Designing a minibinder against HisH

The surface that the binder covers on HisH, a bacterial subunit of imidazole glycerol phosphate synthase, is built mostly from loops and strands. It offers hydrophobic and aromatic side chains, exposed backbone and several lysines. Every outcome described here is a prediction drawn from a computed structure of the complex, and neither structures nor outcomes are measured.

Target sequence: MIAIVDYGMGNLRSVANAFEGLGANAVLTRDKDAIERADAIVLPGVGAFGKCIENLRKLDLFDLIKDLLNRDKLYLGICLGMQILFDSSEEAPGVAGMGFIGGRVPRFAGGVKIPHMGWNTVDIVKPHPIFEGVENGSYFYFVHSFYCEPEEDGVTATRTTYGTEFASSVQKGNVFACQFHPEKSQKIGLKLLSNFIRLSTRASDSKNAPTA

Starting binder, 94 residues: GKQELLKEAREALEIARKAYEEVESEAQKIRAQVWVNALEKLIEDIEAVEDPSQFEYMKNDLNEAAEFILETMDDMLSYPEVRKLQEMLKKRLQ

The predicted pose of the binder on its target:
């Protein structure tokens, strides 16, 4: 079972529909026990960084999700779900992220239109099973005004250029997160989601499988 | 067609510009400016399409812009032009 965290922000229906269309056992929930027991969690979101953190804290989910990240829970972050993994964001000065990945989330500088909106390529710089059948240079859909800047080595999984080169996805253990929206990225995005579902099935099988 | 999609995007842009002028706080103006920028980019992208076979991707891009704008309206619905933009974009997605 995949728990899609419903913290009251973003187009949760698009994410849920994508997983349902792929035949996944995915549930929109804010129940702590369901999230903790899930084989994988998905944290979606569009909107303001500070509001995301505020909502997670009001629902008493912030510390739970942070604990699950530190326990290497299988995780997919989408847009805001990637950004909150970092220490801080220029969108909400003084509001701490989860600090799971060292770094910050600055705003795009002058010389480009904000938001970065539309189809853009990803350069895969770190192999991962989530990219099976996803060719280097594949197009994904982006819509964001702030981008992630890891200060931690080895976490960048893909890079994208929009005025500056930035980390368009990160991977650390079983935690994967992307700035782009695979649920809005047509066939290639659904392939990435299908790969994540397969990882969640392997995680379920490992919990129930006999040793060796 | 292309001309119909441009007409719709331009109508949305006009309303978004009025919403920008109407909202009062600096934070609200920054957010409304992001809507204006998104629609301006979309219009430029649609205008640049030369091959009619690429047009279906532009329809999807307008839908994605509409969803983004709707999700970032938050507590700004007290402004008439923001509500007008909301109504237009919801109609597009339904």
């Amino acid at each position: 079972m995949i728990a899609i965290v419903d913290y009251g922000m973003g187009n949760l229906r698009s994410v849920a529909n994508a997983f349902e269309g792929l035949g996944a056992n995915a549930v929109l929930t804010r129940d702590k026990d369901a999230i903790e027991r899930a084989d994988a969690i998905v944290l979606p979101g569009v909107g303001a960084f500070g509001k995301c953190i505020e909502n997670l804290r009001k629902l008493d989910l912030f510390d739970l999700i942070k604990d699950l990240l530190n326990r290497d829970k299988l995780y997919l972050g989408i847009c805001l779900g990637m950004q909150i993994l970092f220490d801080s964001s220029e969108e909400a000065p003084g509001v701490a992220g989860m600090g799971f990945i060292g770094g910050r989330v600055p705003r795009f500088a002058g010389g480009v239109k904000i938001p970065h909106m539309g189809w853009n390529t990803v350069d895969i710089v770190k192999p991962h099973p989530i990219f099976e059948g996803v060719e280097n240079g594949s197009y994904f859909y982006f819509v964001h005004s702030f981008y992630c800047e890891p200060e931690e080595d080895g976490v960048t999984a893909t890079r994208t250029t929009y005025g500056t080169e930035f980390a368009s996805s990160v991977q650390k253990g079983n935690v994967f997160a992307c700035q782009f929206h695979p649920e809005k990225s047509q066939k290639i995005g659904l392939k990435l989601l299908s790969n994540f579902i397969r990882l969640s099935t392997r995680a379920s099988d490992s919990k129930n499988a006999p040793t060796a | 067609g292309k001309q119909e999609l441009l007409k719709e995007a331009r109508e949305a842009l006009e309303i978004a510009r009025k919403a920008y002028e109407e909202v009062e706080s600096e934070a609200q103006k920054i957010r409304a400016q992001v809507w204006v920028n998104a629609l301006e980019k979309l219009i430029e992208d649609i205008e640049a399409v030369e091959d009619p076979s690429q047009f279906e991707y532009m329809k999807n891009d307008l839908n994605e812009a509409a969803e983004f704008i709707l999700e970032t309206m938050d507590d700004m619905l007290s402004y008439p032009e923001v509500r007008k933009l909301q109504e237009m974009l919801k109609k597009r997605l339904q």

The binder meets this surface with its second and third helices. Each design makes one edit to the baseline, meaning the best design so far, and is compared with it.

Q: Binder Phe68, in helix 3, rests against target Val143. What happens with the edit Phe68 to Trp?

A: Predicted binding is weaker, and Phe68 stays. The binder can no longer be placed reliably, so there are no new contacts to read. The larger indole ring may not fit the space that a phenyl ring fills.

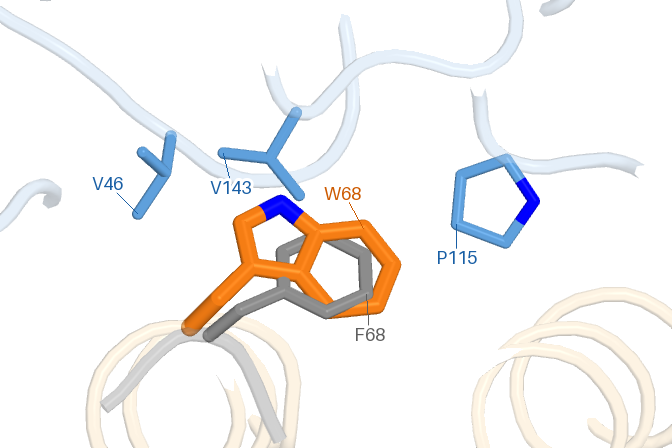
Phe68 to Trp beside target Val46, Pro115 and Val143, with the old side chain in gray, the new one in orange and target residues in blue. The close-ups each come from a single predicted structure, whose polar contacts are dashed; only those that persist from model to model count as bonds in the text.

Q: In helix 2, binder Ala38 lies against target Pro115 and Met117. How does Ala38 to Leu fare?

A: It comes out behind in the prediction and is dropped. The complex has no dependable arrangement. Leucine suits these hydrophobic neighbours chemically, but the helix probably lies too close to leave room for it.

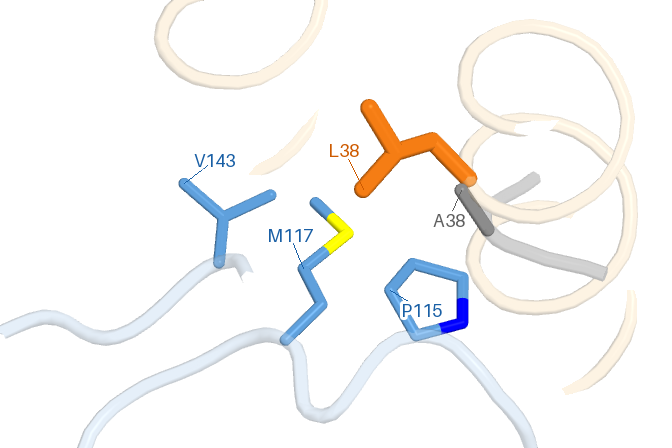
Ala38 to Leu, with target Pro115, Met117 and Val143.

Q: Binder Glu71, in helix 3, touches the target loop residues Gly10, Asn11 and Val46. What does Glu71 to Asp do?

A: Predicted binding is about the same, so the baseline stands. The shorter aspartate keeps only the contact with Val46, which suggests that the glutamate's reach to Gly10 and Asn11 brings little net benefit.

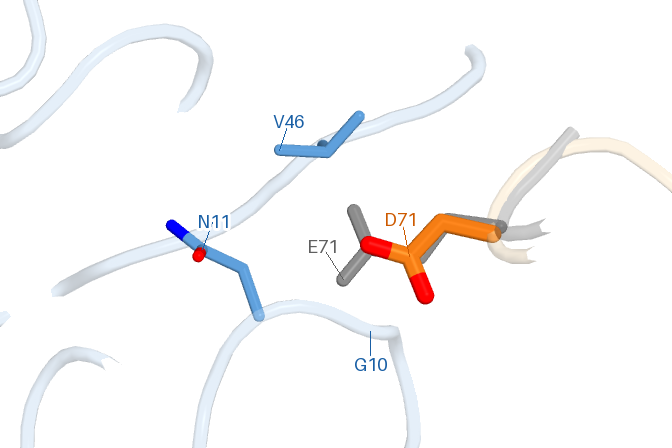
Glu71 to Asp, with target Gly10, Asn11 and Val46.

Q: Binder Lys41, in helix 2, only grazes target Met117. What follows from Lys41 to Ile?

A: The modelled interface deteriorates, and the lysine is retained. The binder's placement becomes uncertain, so contacts cannot explain the result. Perhaps a flexible chain fits here more easily than one that branches next to the backbone.

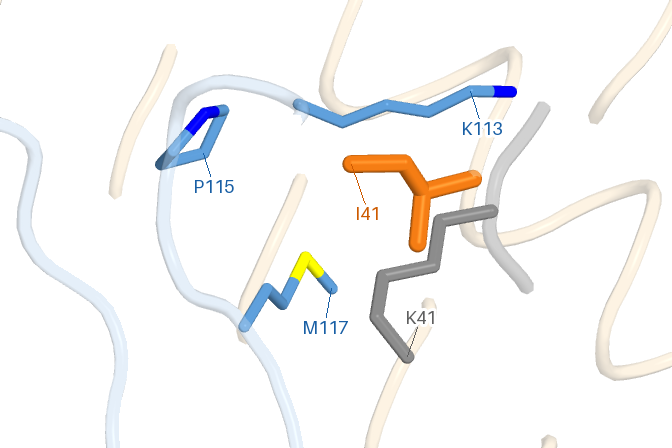
Lys41 to Ile near target Lys113, Pro115 and Met117.

Q: Binder Glu64, in helix 3, lies against target Tyr141 and Lys184 and forms a salt bridge with that lysine. Where does Glu64 to Tyr leave the design?

A: Predicted binding is far stronger, and this design becomes the baseline. Tyr64 contacts the same residues without the salt bridge. A broad aromatic ring probably covers Tyr141 and the hydrocarbon stem of Lys184 better than a carboxylate does. Elsewhere, the salt bridge to target Lys113 passes from binder Glu44 to Glu40.

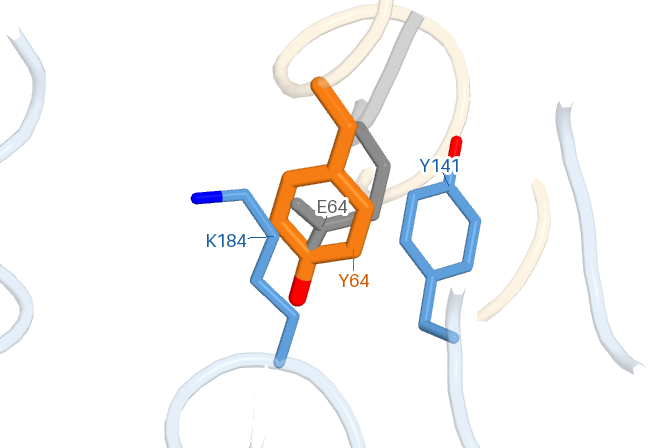
Glu64 to Tyr, with target Tyr141 and Lys184.

Q: In this baseline, binder Glu71 touches target Gly10 and Val46 and hydrogen bonds to the Gly10 backbone. What is the effect of Glu71 to Gly?

A: The modelled interface improves, and Gly71 is carried forward with Tyr64. Its backbone hydrogen bonds to that of target Ala48, and binder Thr72 settles against target Gly47, while the bridge from binder Glu40 to target Lys113 is lost. Glycine usually costs a helix some stability, but removing the side chain seems to allow a close approach to this loop that merely shortening it does not.

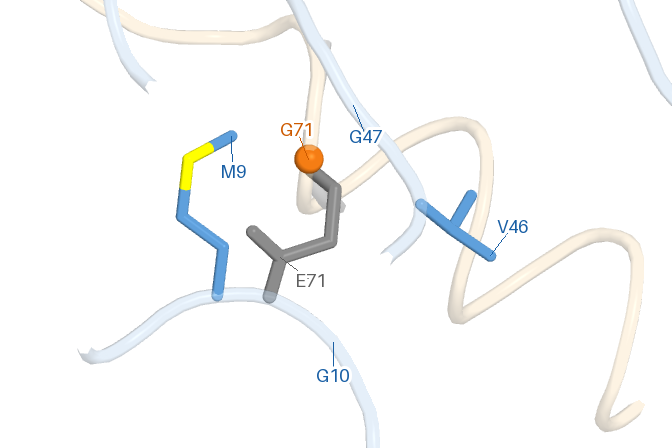
Glu71 to Gly among target Met9, Gly10, Val46 and Gly47.

Q: Binder Ala38 still sits against target Pro115 and Met117. What about Ala38 to Met, which brings a long, flexible side chain?

A: This design comes out far behind in the prediction and is set aside. Met38 touches the same residues, but the binder shifts. Its Asp61 gains a salt bridge to target Lys184 as its Glu67 loses one, its Tyr64 hydrogen bonds to target Glu183, and its Phe68 leaves target Pro115. As with leucine, the likely trouble is bulk, which here appears to push the binder out of position.

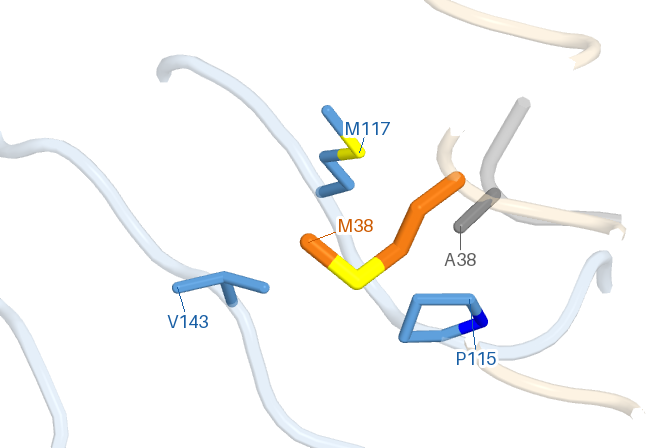
Ala38 to Met, with target Pro115, Met117 and Val143.

Q: Binder Leu42, in helix 2, has only a glancing contact with target Met117. How does Leu42 to Tyr compare?

A: The two designs are about level in the prediction, and Leu42 stays. Tyrosine also just brushes Met117, so its extra size apparently finds no more of the target to cover.

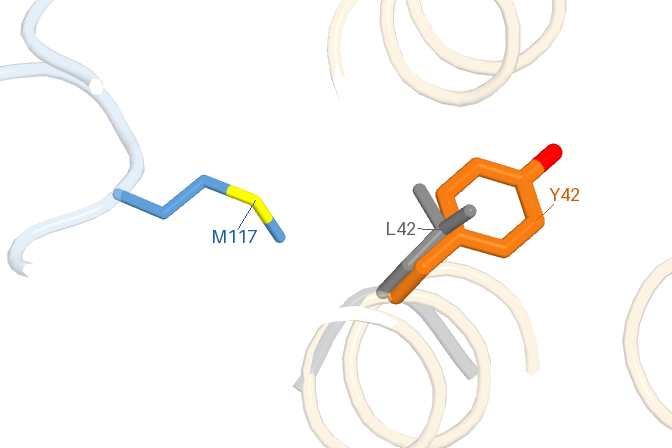
Leu42 to Tyr beside target Met117.

Q: The methyl group of binder Ala38 meets target Pro115 and Met117. What happens when Ala38 to Gly removes it?

A: Predicted binding is weaker, so alanine remains. Gly38 hardly reaches either residue and may also make the helix less stable. Together with leucine and methionine, this points to a space about the size of a methyl group.

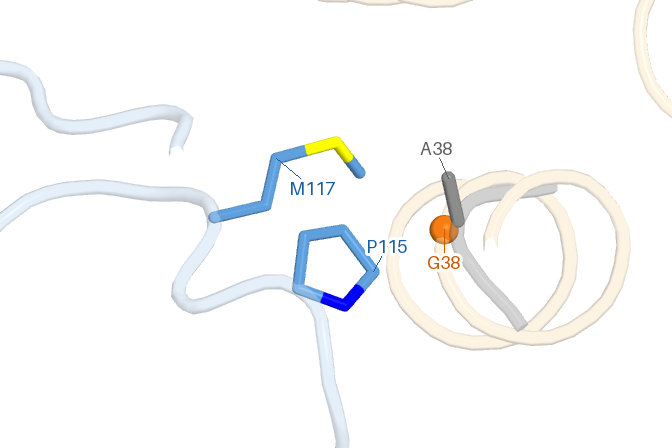
Ala38 to Gly, with target Pro115 and Met117.

Q: Binder Asn37, in helix 2, hydrogen bonds to the backbone of target Ile114. What comes of Asn37 to Met?

A: The modelled interface deteriorates sharply, and the edit is dropped. Methionine lies against Ile114 but loses the hydrogen bond. Although isoleucine is hydrophobic, its backbone is polar, and nonpolar contact seems a poor substitute for pairing with it.

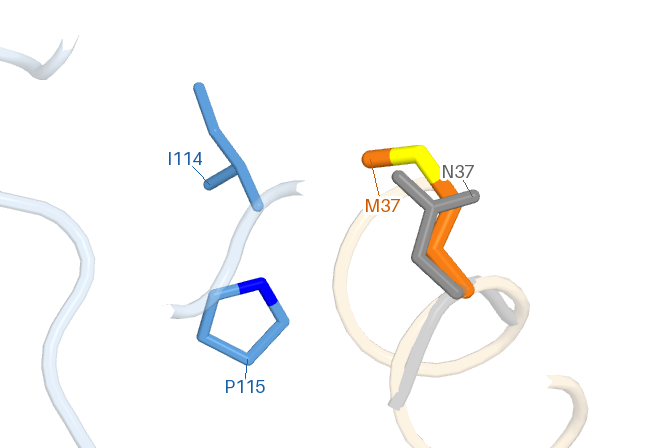
Asn37 to Met near target Ile114 and Pro115.

Q: Binder Tyr64 covers target Tyr141 and Lys184. How does the design respond to Tyr64 to Arg?

A: Predicted binding is much weaker, and the baseline keeps Tyr64. Arginine touches both residues and adds a hydrogen bond to the Lys184 backbone. Farther along the helix, however, binder Phe68, Gly71 and Thr72 lose their respective contacts with target Val46, Ala48 and Gly47. Losing the ring and placing a positive charge beside a lysine may disturb how the whole helix sits.

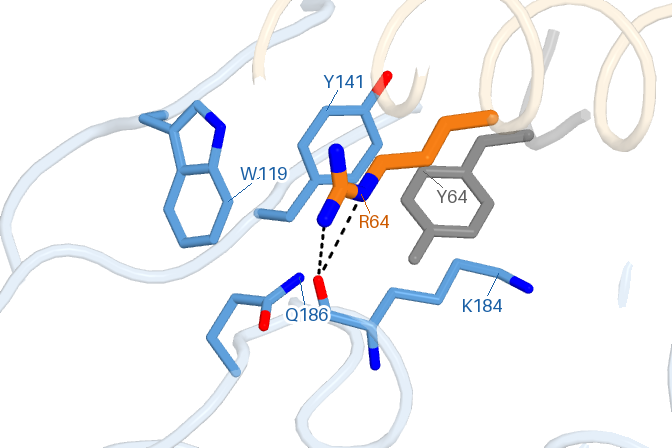
Tyr64 to Arg among target Trp119, Tyr141, Lys184 and Gln186.

Q: Binder Ile30, in helix 2, lightly brushes target Arg107. What does Ile30 to Leu change?

A: Predicted binding is essentially unchanged, and Ile30 stays. Leucine makes no consistent contact with the target, suggesting that the original touch contributes little.

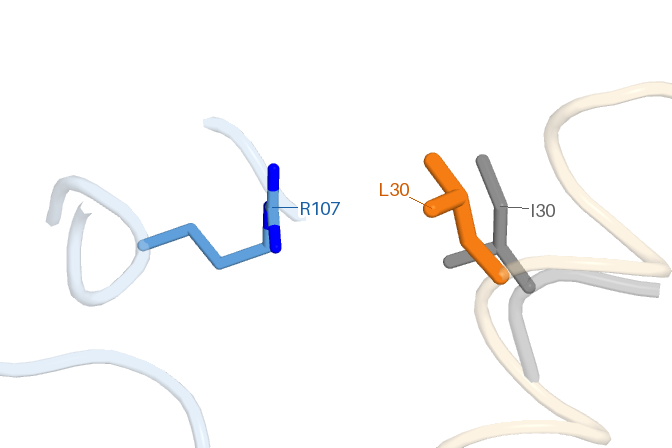
Ile30 to Leu beside target Arg107.

Q: Binder Asp61, in helix 3, is just within reach of target Trp119 and Tyr141. What is the result of Asp61 to Leu?

A: It comes out ahead in the prediction, and Leu61 joins Tyr64 and Gly71 in the baseline. Leucine rests on Tyr141, whose ring probably suits a nonpolar neighbour better than a charged one. Binder Lys41 gains a hydrogen bond to the backbone of target Met117, binder Tyr57 gains one to target Trp119, and binder Glu67 reaches target Gly10. Meanwhile, binder Ala38 and Tyr57 lose their packing against target Met117 and Gln186, respectively. Some of the benefit may come from this wider adjustment.

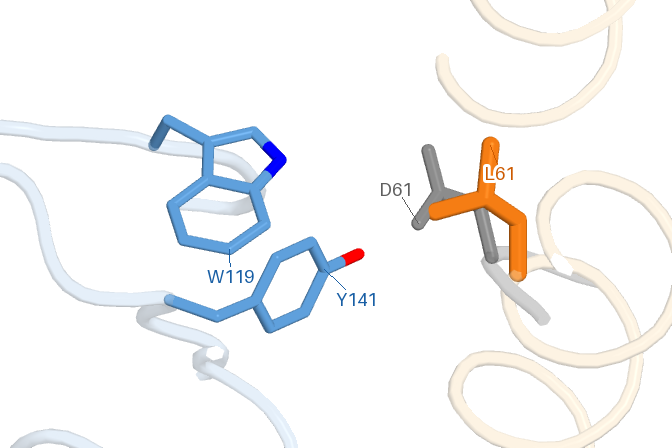
Asp61 to Leu, with target Trp119 and Tyr141.

Q: Binder Glu40, in helix 2, now only skims target Lys113. How does Glu40 to Leu fare?

A: The modelled interface holds about steady, and the edit is not kept. Leu40 has no lasting contact with the target, so this position appears to carry little of the present interface.

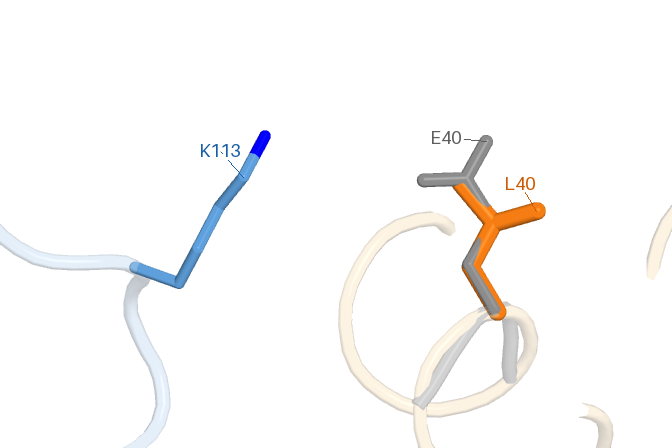
Glu40 to Leu near target Lys113.

Q: Binder Val34, in helix 2, lies against target Ile114 and Pro115. What happens with Val34 to Glu?

A: The prediction is roughly a tie, and Val34 remains. Glutamate still touches Ile114, forms a salt bridge with target Arg107 and hydrogen bonds to target Ser145, while binder Arg31 pairs with target Glu91. In exchange, binder Lys41 loses its packing against target Met117, and binder Glu67 loses its contact with target Gly10 and its hydrogen bond to the Asn11 backbone. These losses, and the cost of taking charged groups out of water, may cancel the gains.

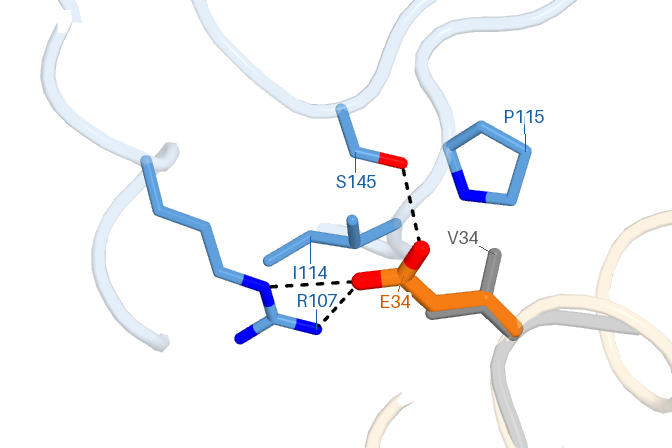
Val34 to Glu among target Arg107, Ile114, Pro115 and Ser145.

The best design overall carries Asp61 to Leu, Glu64 to Tyr and Glu71 to Gly, all in helix 3. Its predicted binding is far stronger than that of the starting design, and its interface is modelled with confidence.

Final binder: GKQELLKEAREALEIARKAYEEVESEAQKIRAQVWVNALEKLIEDIEAVEDPSQFEYMKNLLNYAAEFILGTMDDMLSYPEVRKLQEMLKKRLQ

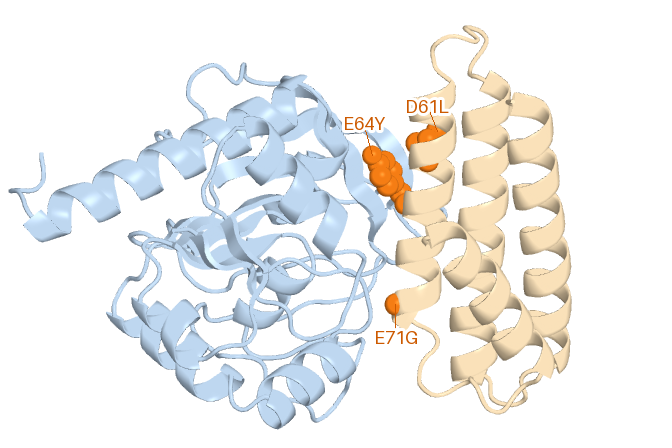
The whole final complex, with the target in pale blue, the binder in pale orange and the side chains that differ from the start as orange spheres.

Along binder helix 3, the predictions favor a nonpolar side chain such as leucine at 61 against target Tyr141, and an aromatic one at 64 across target Tyr141 and Lys184. They prefer phenylalanine to the larger tryptophan at 68, among target Val46, Pro115 and Val143, and glycine at 71, where the backbone meets target Ala48. Polar contacts surround these positions: binder Tyr57 with target Trp119, binder Glu67 with target Asn11 and Lys184, and binder Asp74, just past the helix, with target Lys51. No edit tests those residues directly.

On helix 2, the predictions favor asparagine at 37 to bond with the backbone of target Ile114, alanine at 38 against target Pro115, and lysine over isoleucine at 41 beside target Met117. Binder positions 30, 34, 40 and 42 each tolerate the one alternative tried. The changes to avoid, as modelled, are extra bulk at 38 or 68, removal of the methyl at 38, loss of the hydrogen bond at 37, and a charged side chain in place of the ring at 64.